# Designing a Nanobody Against a RelE/ParE-Family Toxin

The target is a RelE/ParE-family toxin from Caulobacteraceae, the toxin half of a type II toxin-antitoxin system. Every structure and outcome below was computed; none was measured at the bench, so whether any of these designs really binds is unknown.

Target sequence: MKRRVVLARAVERDLVRLSDFLAGKSPQAARRSADAIKAAVRSLETFALRGRVTASDLRELNVDFGRDGYVIQYRVEPEIVLVLRISHALEDREP

Starting nanobody sequence: QVQLQESGGGLVQAGGSLRLSCAASGGTSSIYVTGWFRQAPGKEREFVAASFRLLDLEYYADSVRGRFTISRDNAKNTVYLEMNSLKPEDTAVYYCAASREGILRPTSVEDFAFWGQGTQVTVSS

Predicted complex (target, then binder):
């Protein structure tokens, strides 16, 4: 069952921070990271339950990309997926 | 108060091109979606194209895909619709629309809260 995906206003500031992060990457890597985030957000229209449950009404979808990781925090409602935050992975575990 | 003003409409022969502009004013920094709709006489207003700023996404109706291009100039708070290979069936009043909500894939009239007055596009055979 498809749901409408809505990005909360806080996501605007999140995307600004992510844009600054991506500006430090090669153009190719930055483009691939942006595309991965877009694809992950779009996938929630059809696959809203793919992220892991982290609290009673919250889910997280990880977008792994080499050493870089992003987390989409969202809530699933009957007809809407509300994307609350998009952030960097909280921990850097480089080898 | 967000205000939208369309321009660039007119009369063109089939096969021709036009570029429509939608200039936004009044609180424009919070607009996440700008789109174009059109309405031919006796028909319902139908989706044409939309630009979702937050993820730099663009959407097109199937009837215009490959012929129309939406683009934006954030410094000027302006969104453009470049219309190529125009057909008589494209004849309509074209409306610019905007939303402050971050709706992914905003293709319905109900997705937009702000509307311009419309600009006439006439494509002669």
């Amino acid at each position: 069952m498809k749901r409408r995906v809505v990005l909360a206003r806080a996501v605007e500031r999140d995307l600004v921070r992510l844009s600054d992060f991506l500006a430090g990457k090669s153009p190719q890597a930055a483009r691939r990271s942006a595309d991965a985030i877009k694809a992950a957000v779009r996938s929630l229209e059809t696959f809203a339950l793919r992220g892991r449950v982290t609290a009673s009404d919250l889910r997280e979808l990880n977008v792994d990309f080499g050493r870089d990781g992003y987390v989409i925090q969202y809530r699933v409602e009957p007809e809407i997926v509300l994307v609350l935050r998009i952030s960097h992975a909280l921990e850097d575990r480089e080898p | 108060q967000v205000q939208l003003q369309e321009s660039g409409g007119g009369l063109v022969q089939a096969g021709g091109s036009l570029r429509l502009s939608c200039a936004a004013s009044g609180g424009t920094s919070s607009i996440y979606v700008t789109g174009w709709f059109r309405q031919a006489p006796g028909k319902e207003r139908e989706f044409v194209a939309a630009s979702f700023r937050l993820l730099d996404l663009e959407y097109y109706a199937d009837s215009v895909r490959g012929r129309f291009t939406i683009s934006r100039d954030n410094a000027k708070n302006t969104v453009y619709l470049e219309m190529n290979s125009l057909k008589p069936e494209d004849t309509a009043v074209y409306y610019c629309a905007a939303s402050r909500e971050g709706i992914l894939r905003p293709t319905s009239v109900e997705d937009f809260a702000f509307w311009g007055q419309g600009t006439q596009v006439t494509v002669s055979s």

Residues are numbered sequentially along each chain, not by an antibody scheme.

The nanobody covers a patch where a strand, Arg4 to Leu7, meets two helices. Leu7, Leu15 and Val41 give the patch a greasy center, and charged residues surround it: Arg4, Arg9, Lys38 and Arg42 are positive, Glu12 and Glu45 negative. In the starting model, the binder's CDR3 runs beside the strand, with backbone hydrogen bonds from Gly102 to the target's Leu7 and from Leu104 to its Val5. CDR2 lays Phe52, Leu54 and Leu55 over the greasy center, and CDR1 contributes Tyr32.

Each mutant was compared with the template, the best design so far, and replaced it only if predicted to be better.

## Arg53 to Lys

Arg53, in the binder's CDR2, formed a salt bridge with the target's Glu12. The swap to Lys kept the positive charge on a slimmer side chain.

The mutant was a better predicted binder and became the template. Lys53 made the same salt bridge, so the contacts do not explain the gain. They show only that either positive side chain could pair with the acidic Glu12.

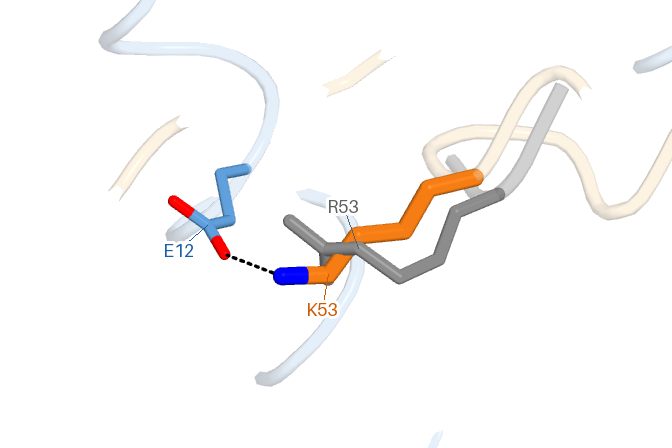
Arg53 to Lys near the target's Glu12, with the old side chain in gray, the new one in orange and the target in blue. The close-ups each come from a single predicted structure, whose polar contacts are dashed; the text goes by what most predictions agree on, which may be fewer bonds.

## Tyr32 to Phe

Tyr32, in CDR1, lay against the target's Glu12 and hydrogen-bonded to it. Phe keeps the aromatic ring but lacks the hydroxyl.

Predicted affinity fell sharply, and the template stayed as it was. Phe32 touched the target's Leu7, Arg9 and Glu12, but the hydrogen bond was gone. Nearby, the binder's Leu54 and Leu55 both lost their contact with Leu7. The likely reason is that a purely greasy ring left the charged Glu12 without a polar partner.

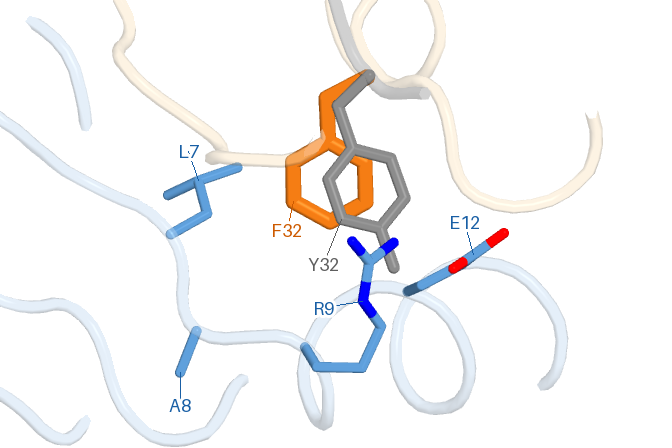
Tyr32 to Phe, beside the target's Leu7, Ala8, Arg9 and Glu12.

## Thr34 to Met and Gly102 to Arg

Two swaps came together. Thr34, in CDR1, made no lasting contact with the target. Gly102, in CDR3, shared a backbone-to-backbone hydrogen bond with the target's Leu7 but had no side chain to add.

This mutant was a better predicted binder and became the template. Arg102 kept the backbone pairing, and its side chain added a hydrogen bond to Leu7's backbone while covering Leu7, Ala8 and Arg9. Met34 still touched nothing lasting. The new contacts point toward Arg102 as the source of the gain, though the two swaps were not separated.

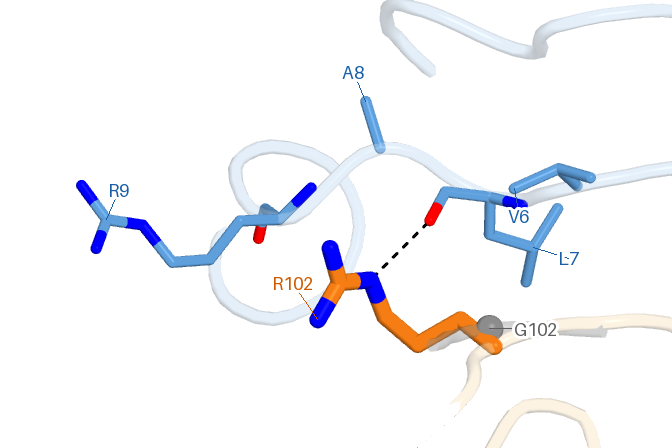
Gly102 to Arg, beside the target's Val6, Leu7, Ala8 and Arg9.

## Leu55 to Tyr, Arg102 to Leu and Asp111 to Thr

In the template, CDR2's Leu55 rested on the target's Leu15 and Val41. Arg102 held Leu7 as just described, and Asp111, also in CDR3, formed a salt bridge with Arg4. The swaps put a bulky ring at 55 and removed a charge at both 102 and 111.

The combination was predicted to be severely damaging, and the template stood. The model found no trustworthy placement for the mutant, so there are no new contacts to read. Loss of the two charged side chains may have contributed, as may the larger residue at 55, but this mutant cannot divide the blame.

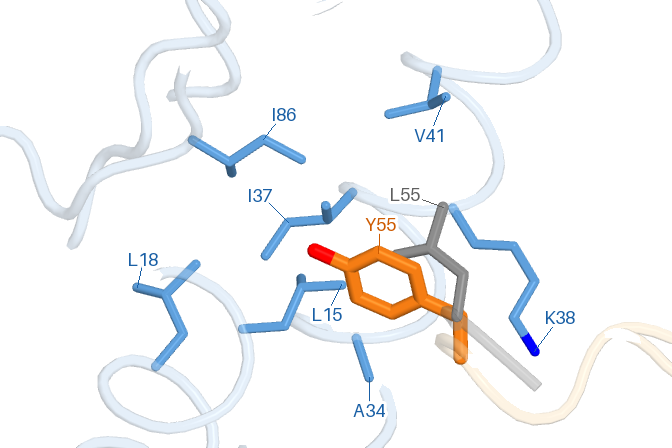
Leu55 to Tyr, laid onto the earlier design's pose near the target's Leu15, Ile37, Lys38 and Val41.

## Tyr32 to His, Phe52 to Ile and Asp56 to Tyr

Tyr32 still hydrogen-bonded to the target's Glu12. In CDR2, Phe52 lay against Leu7, while Asp56 only grazed Lys38. The swaps changed one aromatic ring for another, traded a second ring for a branched aliphatic, and replaced an acid with a large ring.

This was a far poorer predicted binder, and it was not carried forward. Again the interface could not be placed reliably. Any of the three changes could be responsible, including the loss of Asp56's negative charge near the positive Lys38.

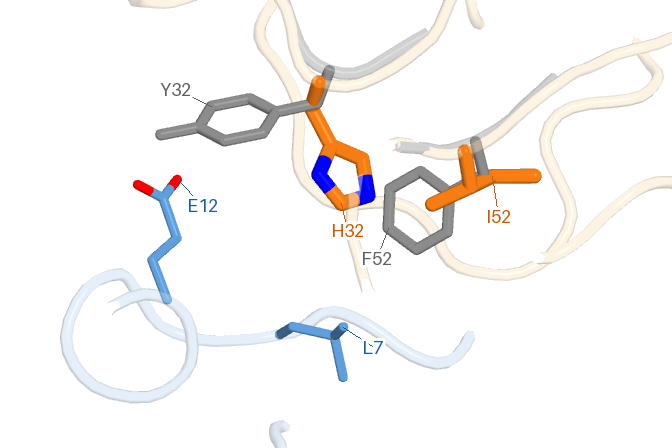
Tyr32 to His and Phe52 to Ile, beside the target's Leu7 and Glu12.

## Ile103 to Thr, Arg105 to Ser and Pro106 to Leu

All three positions lie in CDR3. Ile103 rested on the target's Arg4, and Pro106 made only slight contact there. Arg105 formed a salt bridge with Glu45 and a hydrogen bond to Arg4 through its own backbone, but its positive charge also sat close to Arg42.

Predicted affinity increased, and this mutant became the template. Thr103 touched Arg4 and Val6, Ser105 hydrogen-bonded to Glu45, and Leu106 still only brushed Arg4. Elsewhere, the binder's Leu55 regained Leu7, and Asp56 gained a backbone hydrogen bond to Lys38. One plausible factor is that Ser105 kept a polar link to Glu45 without crowding Arg42 with like charge, but the three swaps share the credit.

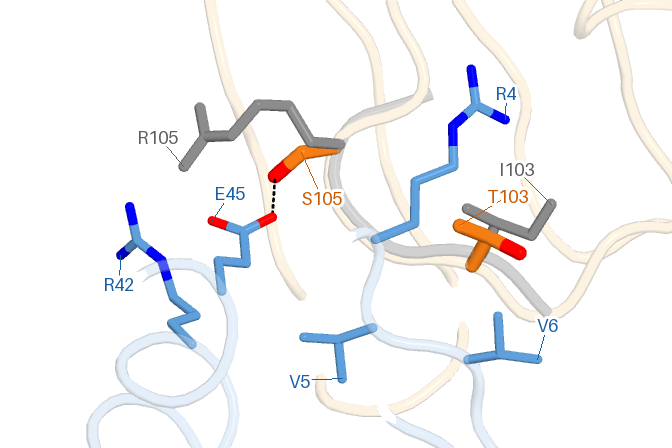
Ile103 to Thr and Arg105 to Ser, near the target's Arg4, Val5, Val6, Arg42 and Glu45.

## Leu55 to Tyr

Here the Tyr swap at CDR2's position 55 was made alone. Leu55 now covered the target's Leu7, Leu15 and Val41.

The swap was predicted to be highly damaging by itself, and the template was unchanged. No dependable pose emerged. A probable cause is that the larger, partly polar Tyr suited this greasy spot less well than Leu.

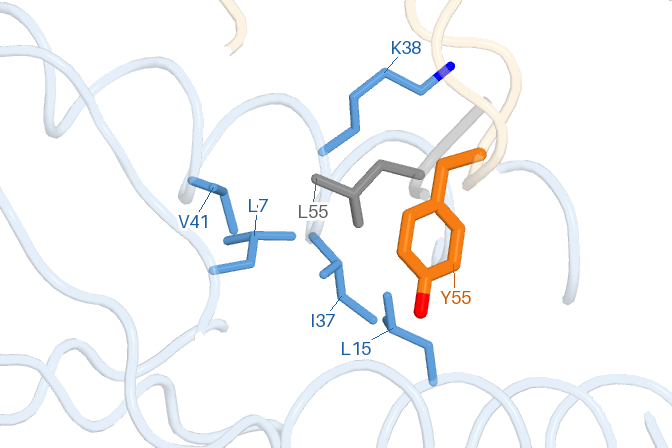
Leu55 to Tyr alone, laid onto the earlier design's pose near the target's Leu7, Leu15, Ile37, Lys38 and Val41.

## Tyr32 to Ala, Leu57 to Ile and Asp111 to Asn

This mutant removed Tyr32's ring and its hydrogen bond to the target's Glu12. It also reshaped CDR2's Leu57, which rested on Lys38 and Arg42, and took the charge from Asp111, the salt-bridge partner of Arg4.

It was a poorer predicted binder, so the template held. Ala32 made no lasting contact and Asn111 only skimmed Arg4, while Ile57 touched the same two residues as Leu57 had. The lost polar and charged contacts at 32 and 111 offer a likely explanation, without showing which mattered more.

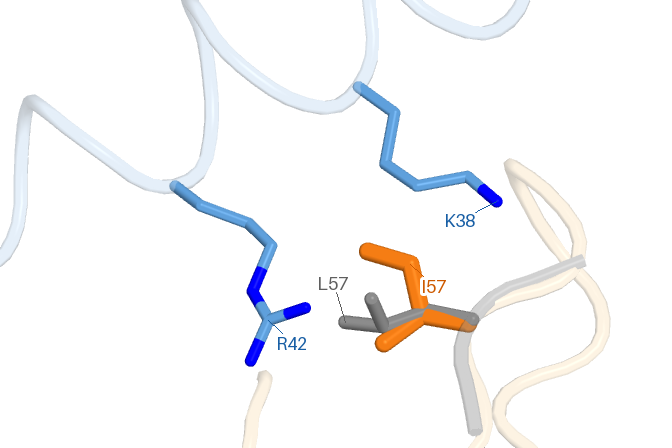
Leu57 to Ile, beside the target's Lys38 and Arg42.

## Arg102 to Met and Thr103 to Ile

Arg102 paired with the target's Leu7 through both backbone and side chain, and covered Leu7 and Arg9, although its charge lay near Arg9's. Thr103 rested on Arg4 and Val6. Both swaps moved CDR3 toward greasier side chains.

Predicted affinity decreased, and neither swap was kept. Met102 retained the backbone pairing and the contact with Leu7 and Arg9, but not the side-chain hydrogen bond. Ile103 touched the same residues as Thr103. The missing hydrogen bond may account for the drop, though the swaps were not tested apart.

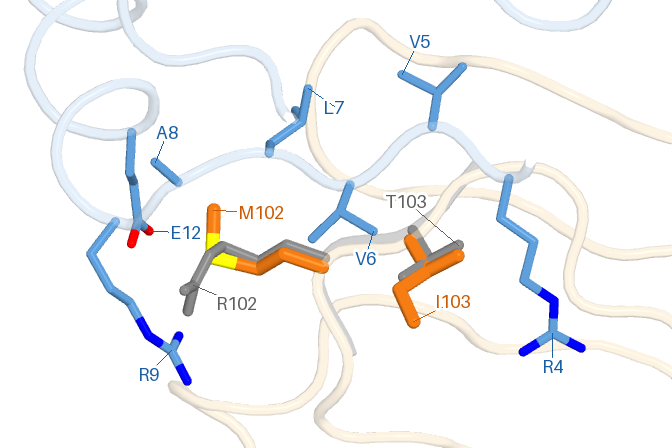
Arg102 to Met and Thr103 to Ile, near the target's Arg4, Val6, Leu7 and Arg9.

## Ser105 to Pro

Ser105, in CDR3, hydrogen-bonded to the target's Glu45. Pro has no polar side-chain group to do the same.

The mutant was a poorer predicted binder, leaving the template in place. Pro105 made only glancing contact with Arg4 and Glu45. The binder's Tyr59 picked up a hydrogen bond to Glu45, but Leu55 and Leu104 lost contact with Leu7, and Leu57 lost Arg42. Losing the polar side chain at 105 probably hurt, with Tyr59's new bond not making up for it.

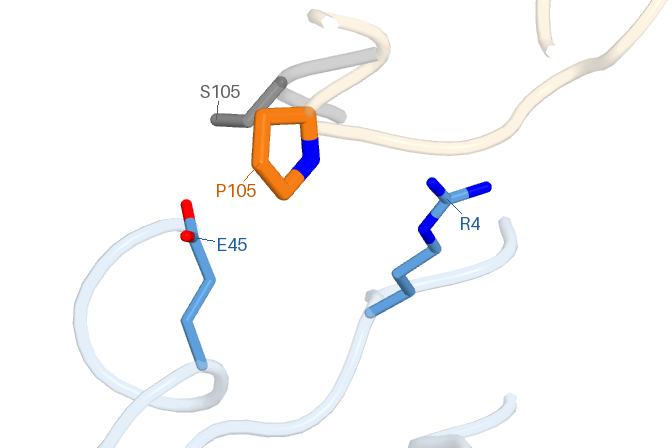
Ser105 to Pro, beside the target's Arg4 and Glu45.

## Leu55 to Val

Leu55 covered the target's Leu7, Leu15 and Val41. Val is also greasy, but shorter.

The swap was predicted to be tolerated, with affinity about the same, and the template was retained. Val55 rested on Lys38 instead of the three greasy residues, and the binder's neighboring Leu54 lost Leu15. Those losses would suggest a weaker interface, so the contacts do not explain the even result.

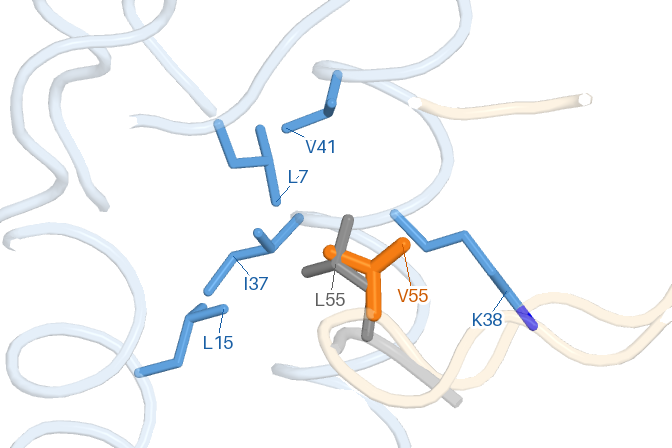
Leu55 to Val, near the target's Leu7, Leu15, Ile37, Lys38 and Val41.

## Leu54 to Ile, Leu57 to Tyr and Leu106 to Ile

In CDR2, Leu54 touched the target's Leu7, Glu12 and Leu15, and Leu57 rested on Lys38 and Arg42. CDR3's Leu106 only grazed Arg4. Two swaps changed the branching of a greasy side chain; the third introduced a ring.

Predicted affinity dropped sharply, and the template remained. Ile54 no longer reached Leu15. Tyr57, however, added a hydrogen bond to Arg42, Ile106 settled against Arg4, and the binder's Glu101 gained a salt bridge with Arg4. On contacts alone, so large a fall is unexplained.

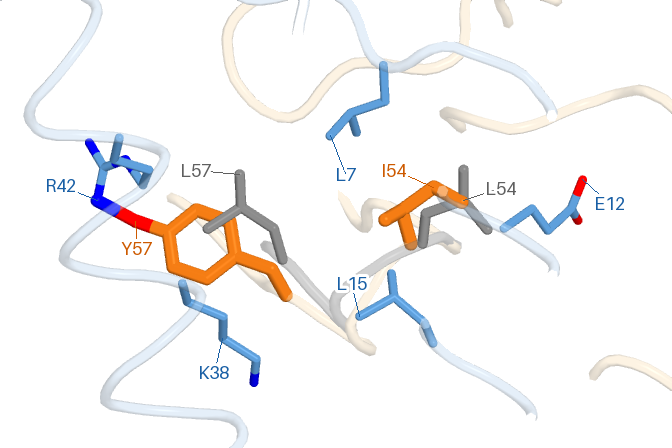
Leu54 to Ile and Leu57 to Tyr, near the target's Leu7, Glu12, Leu15, Lys38 and Arg42.

## Leu57 to Ile

This swap, seen earlier in a triple mutant, was now made alone. Leu57 lay against the target's Lys38 and Arg42.

It left predicted affinity essentially level, so the template did not change. Ile57 kept both contacts, though the binder's Leu104 lost Leu7. Two greasy side chains of equal size probably serve this spot equally well. That also makes the swap an unlikely main cause of the earlier triple mutant's decline.

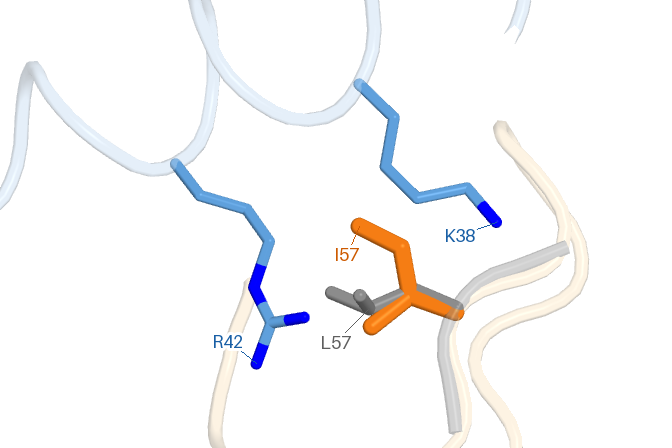
Leu57 to Ile alone, beside the target's Lys38 and Arg42.

## Leu54 to Gly and Leu55 to Gln

These CDR2 neighbors covered much of the greasy center: Leu54 touched the target's Leu7, Glu12 and Leu15, and Leu55 touched Leu7, Leu15 and Val41. Gly removes a side chain, and Gln brings a polar one.

The pair was predicted to be highly damaging and was set aside. The model gave no reliable placement. Losing greasy cover at two adjacent positions is a reasonable explanation, with the shares unknown.

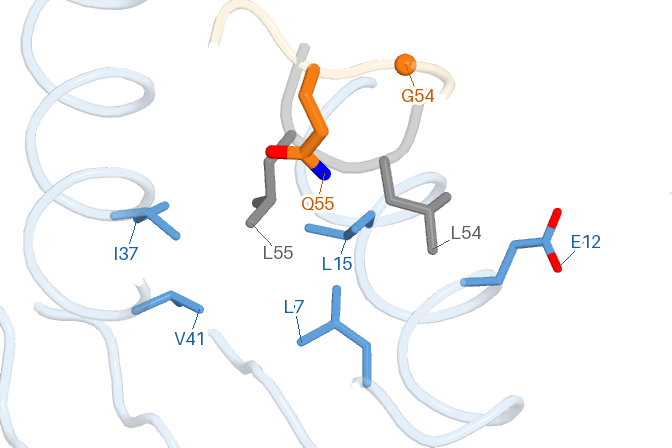
Leu54 to Gly and Leu55 to Gln, laid onto the earlier design's pose near the target's Leu7, Glu12, Leu15 and Val41.

## Leu54 to Phe and Ser105 to Thr

Leu54 kept its place over the target's Leu7, Glu12 and Leu15, and Ser105 its hydrogen bond to Glu45. The swaps enlarged both side chains while preserving their general character.

This was a poorer predicted binder, and the template stood. Thr105 kept the hydrogen bond and touched Glu45 more fully. Phe54 lost Leu7, as did the binder's Leu55, and Leu57 lost Arg42. The bulkier ring may have disturbed the greasy contacts, but Thr105's part is unresolved.

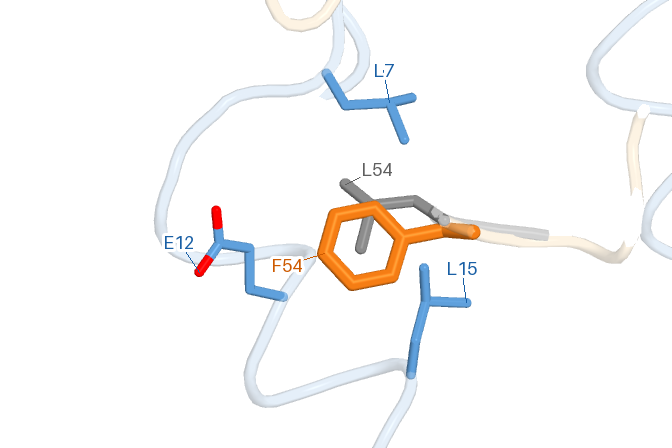
Leu54 to Phe, near the target's Leu7, Glu12 and Leu15.

## Arg102 to Phe and Leu104 to Gly

Both positions lie where CDR3 runs beside the strand. Arg102 held the target's Leu7 through backbone and side chain. Leu104 paired with Val5's backbone and covered Val5, Leu7, Val41 and Arg42.

The double mutant was a far poorer predicted binder and was not adopted. No credible pose was found. Gly104 removed a broad greasy contact and Phe102 a polar one; either loss could matter.

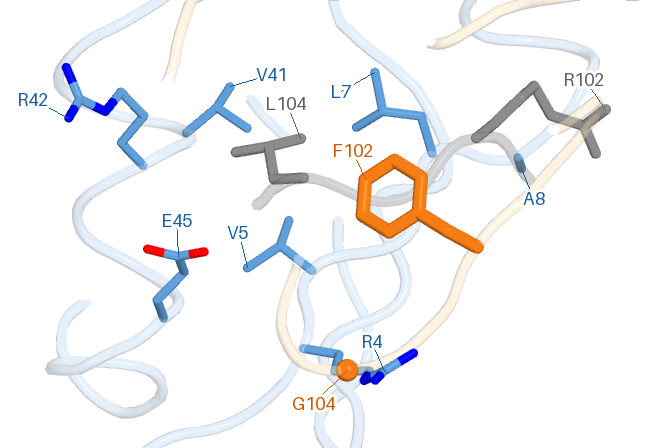
Arg102 to Phe and Leu104 to Gly, laid onto the earlier design's pose near the target's Val5, Leu7, Arg9, Val41 and Arg42.

## The final design

The best design overall was the mutant that brought in Thr103, Ser105 and Leu106, on top of Lys53, Met34 and Arg102. It was a far better predicted binder than the starting nanobody, with a confidently modeled interface. Lys53's salt bridge is not among that model's contacts, so its role remains uncertain.

Final nanobody sequence: QVQLQESGGGLVQAGGSLRLSCAASGGTSSIYVMGWFRQAPGKEREFVAASFKLLDLEYYADSVRGRFTISRDNAKNTVYLEMNSLKPEDTAVYYCAASRERTLSLTSVEDFAFWGQGTQVTVSS

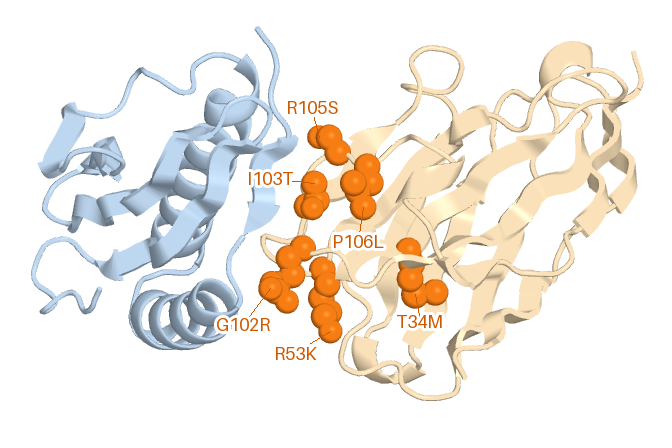
The whole final complex, with the target in pale blue, the binder in pale orange and the side chains that differ from the start as orange spheres.

## What this target wants from a binder

The predictions favor a greasy CDR2 over the target's Leu7, Leu15 and Val41. Position 55 wants a compact aliphatic: Leu and Val scored alike, while Tyr alone was badly damaging. Position 57 accepts Leu or Ile over Lys38 and Arg42. Leu is the best-supported choice at 54, although Ile, Phe and Gly were tried there only alongside other swaps. Phe52 also looks worth keeping, on thinner evidence.

Around that center, polar groups need partners. Tyr32 should keep both its ring and its hydroxyl for Glu12; losing the hydroxyl alone was costly. At 105, a small polar Ser suits Glu45, and Pro is best avoided. Asp111 belongs opposite Arg4, though its replacements were never tested alone. At 53, Lys was preferred to Arg, for reasons the contacts do not reveal.

Along the strand, the predictions favor Arg102, which can hydrogen-bond to Leu7's backbone, and Leu104, which adds greasy cover beside its backbone pairing with Val5. Both rest on combined swaps, as does Thr103. The broad cautions are to avoid bulk at 55, to avoid stripping away greasy cover in CDR2, and to avoid leaving the target's charged rim without polar partners.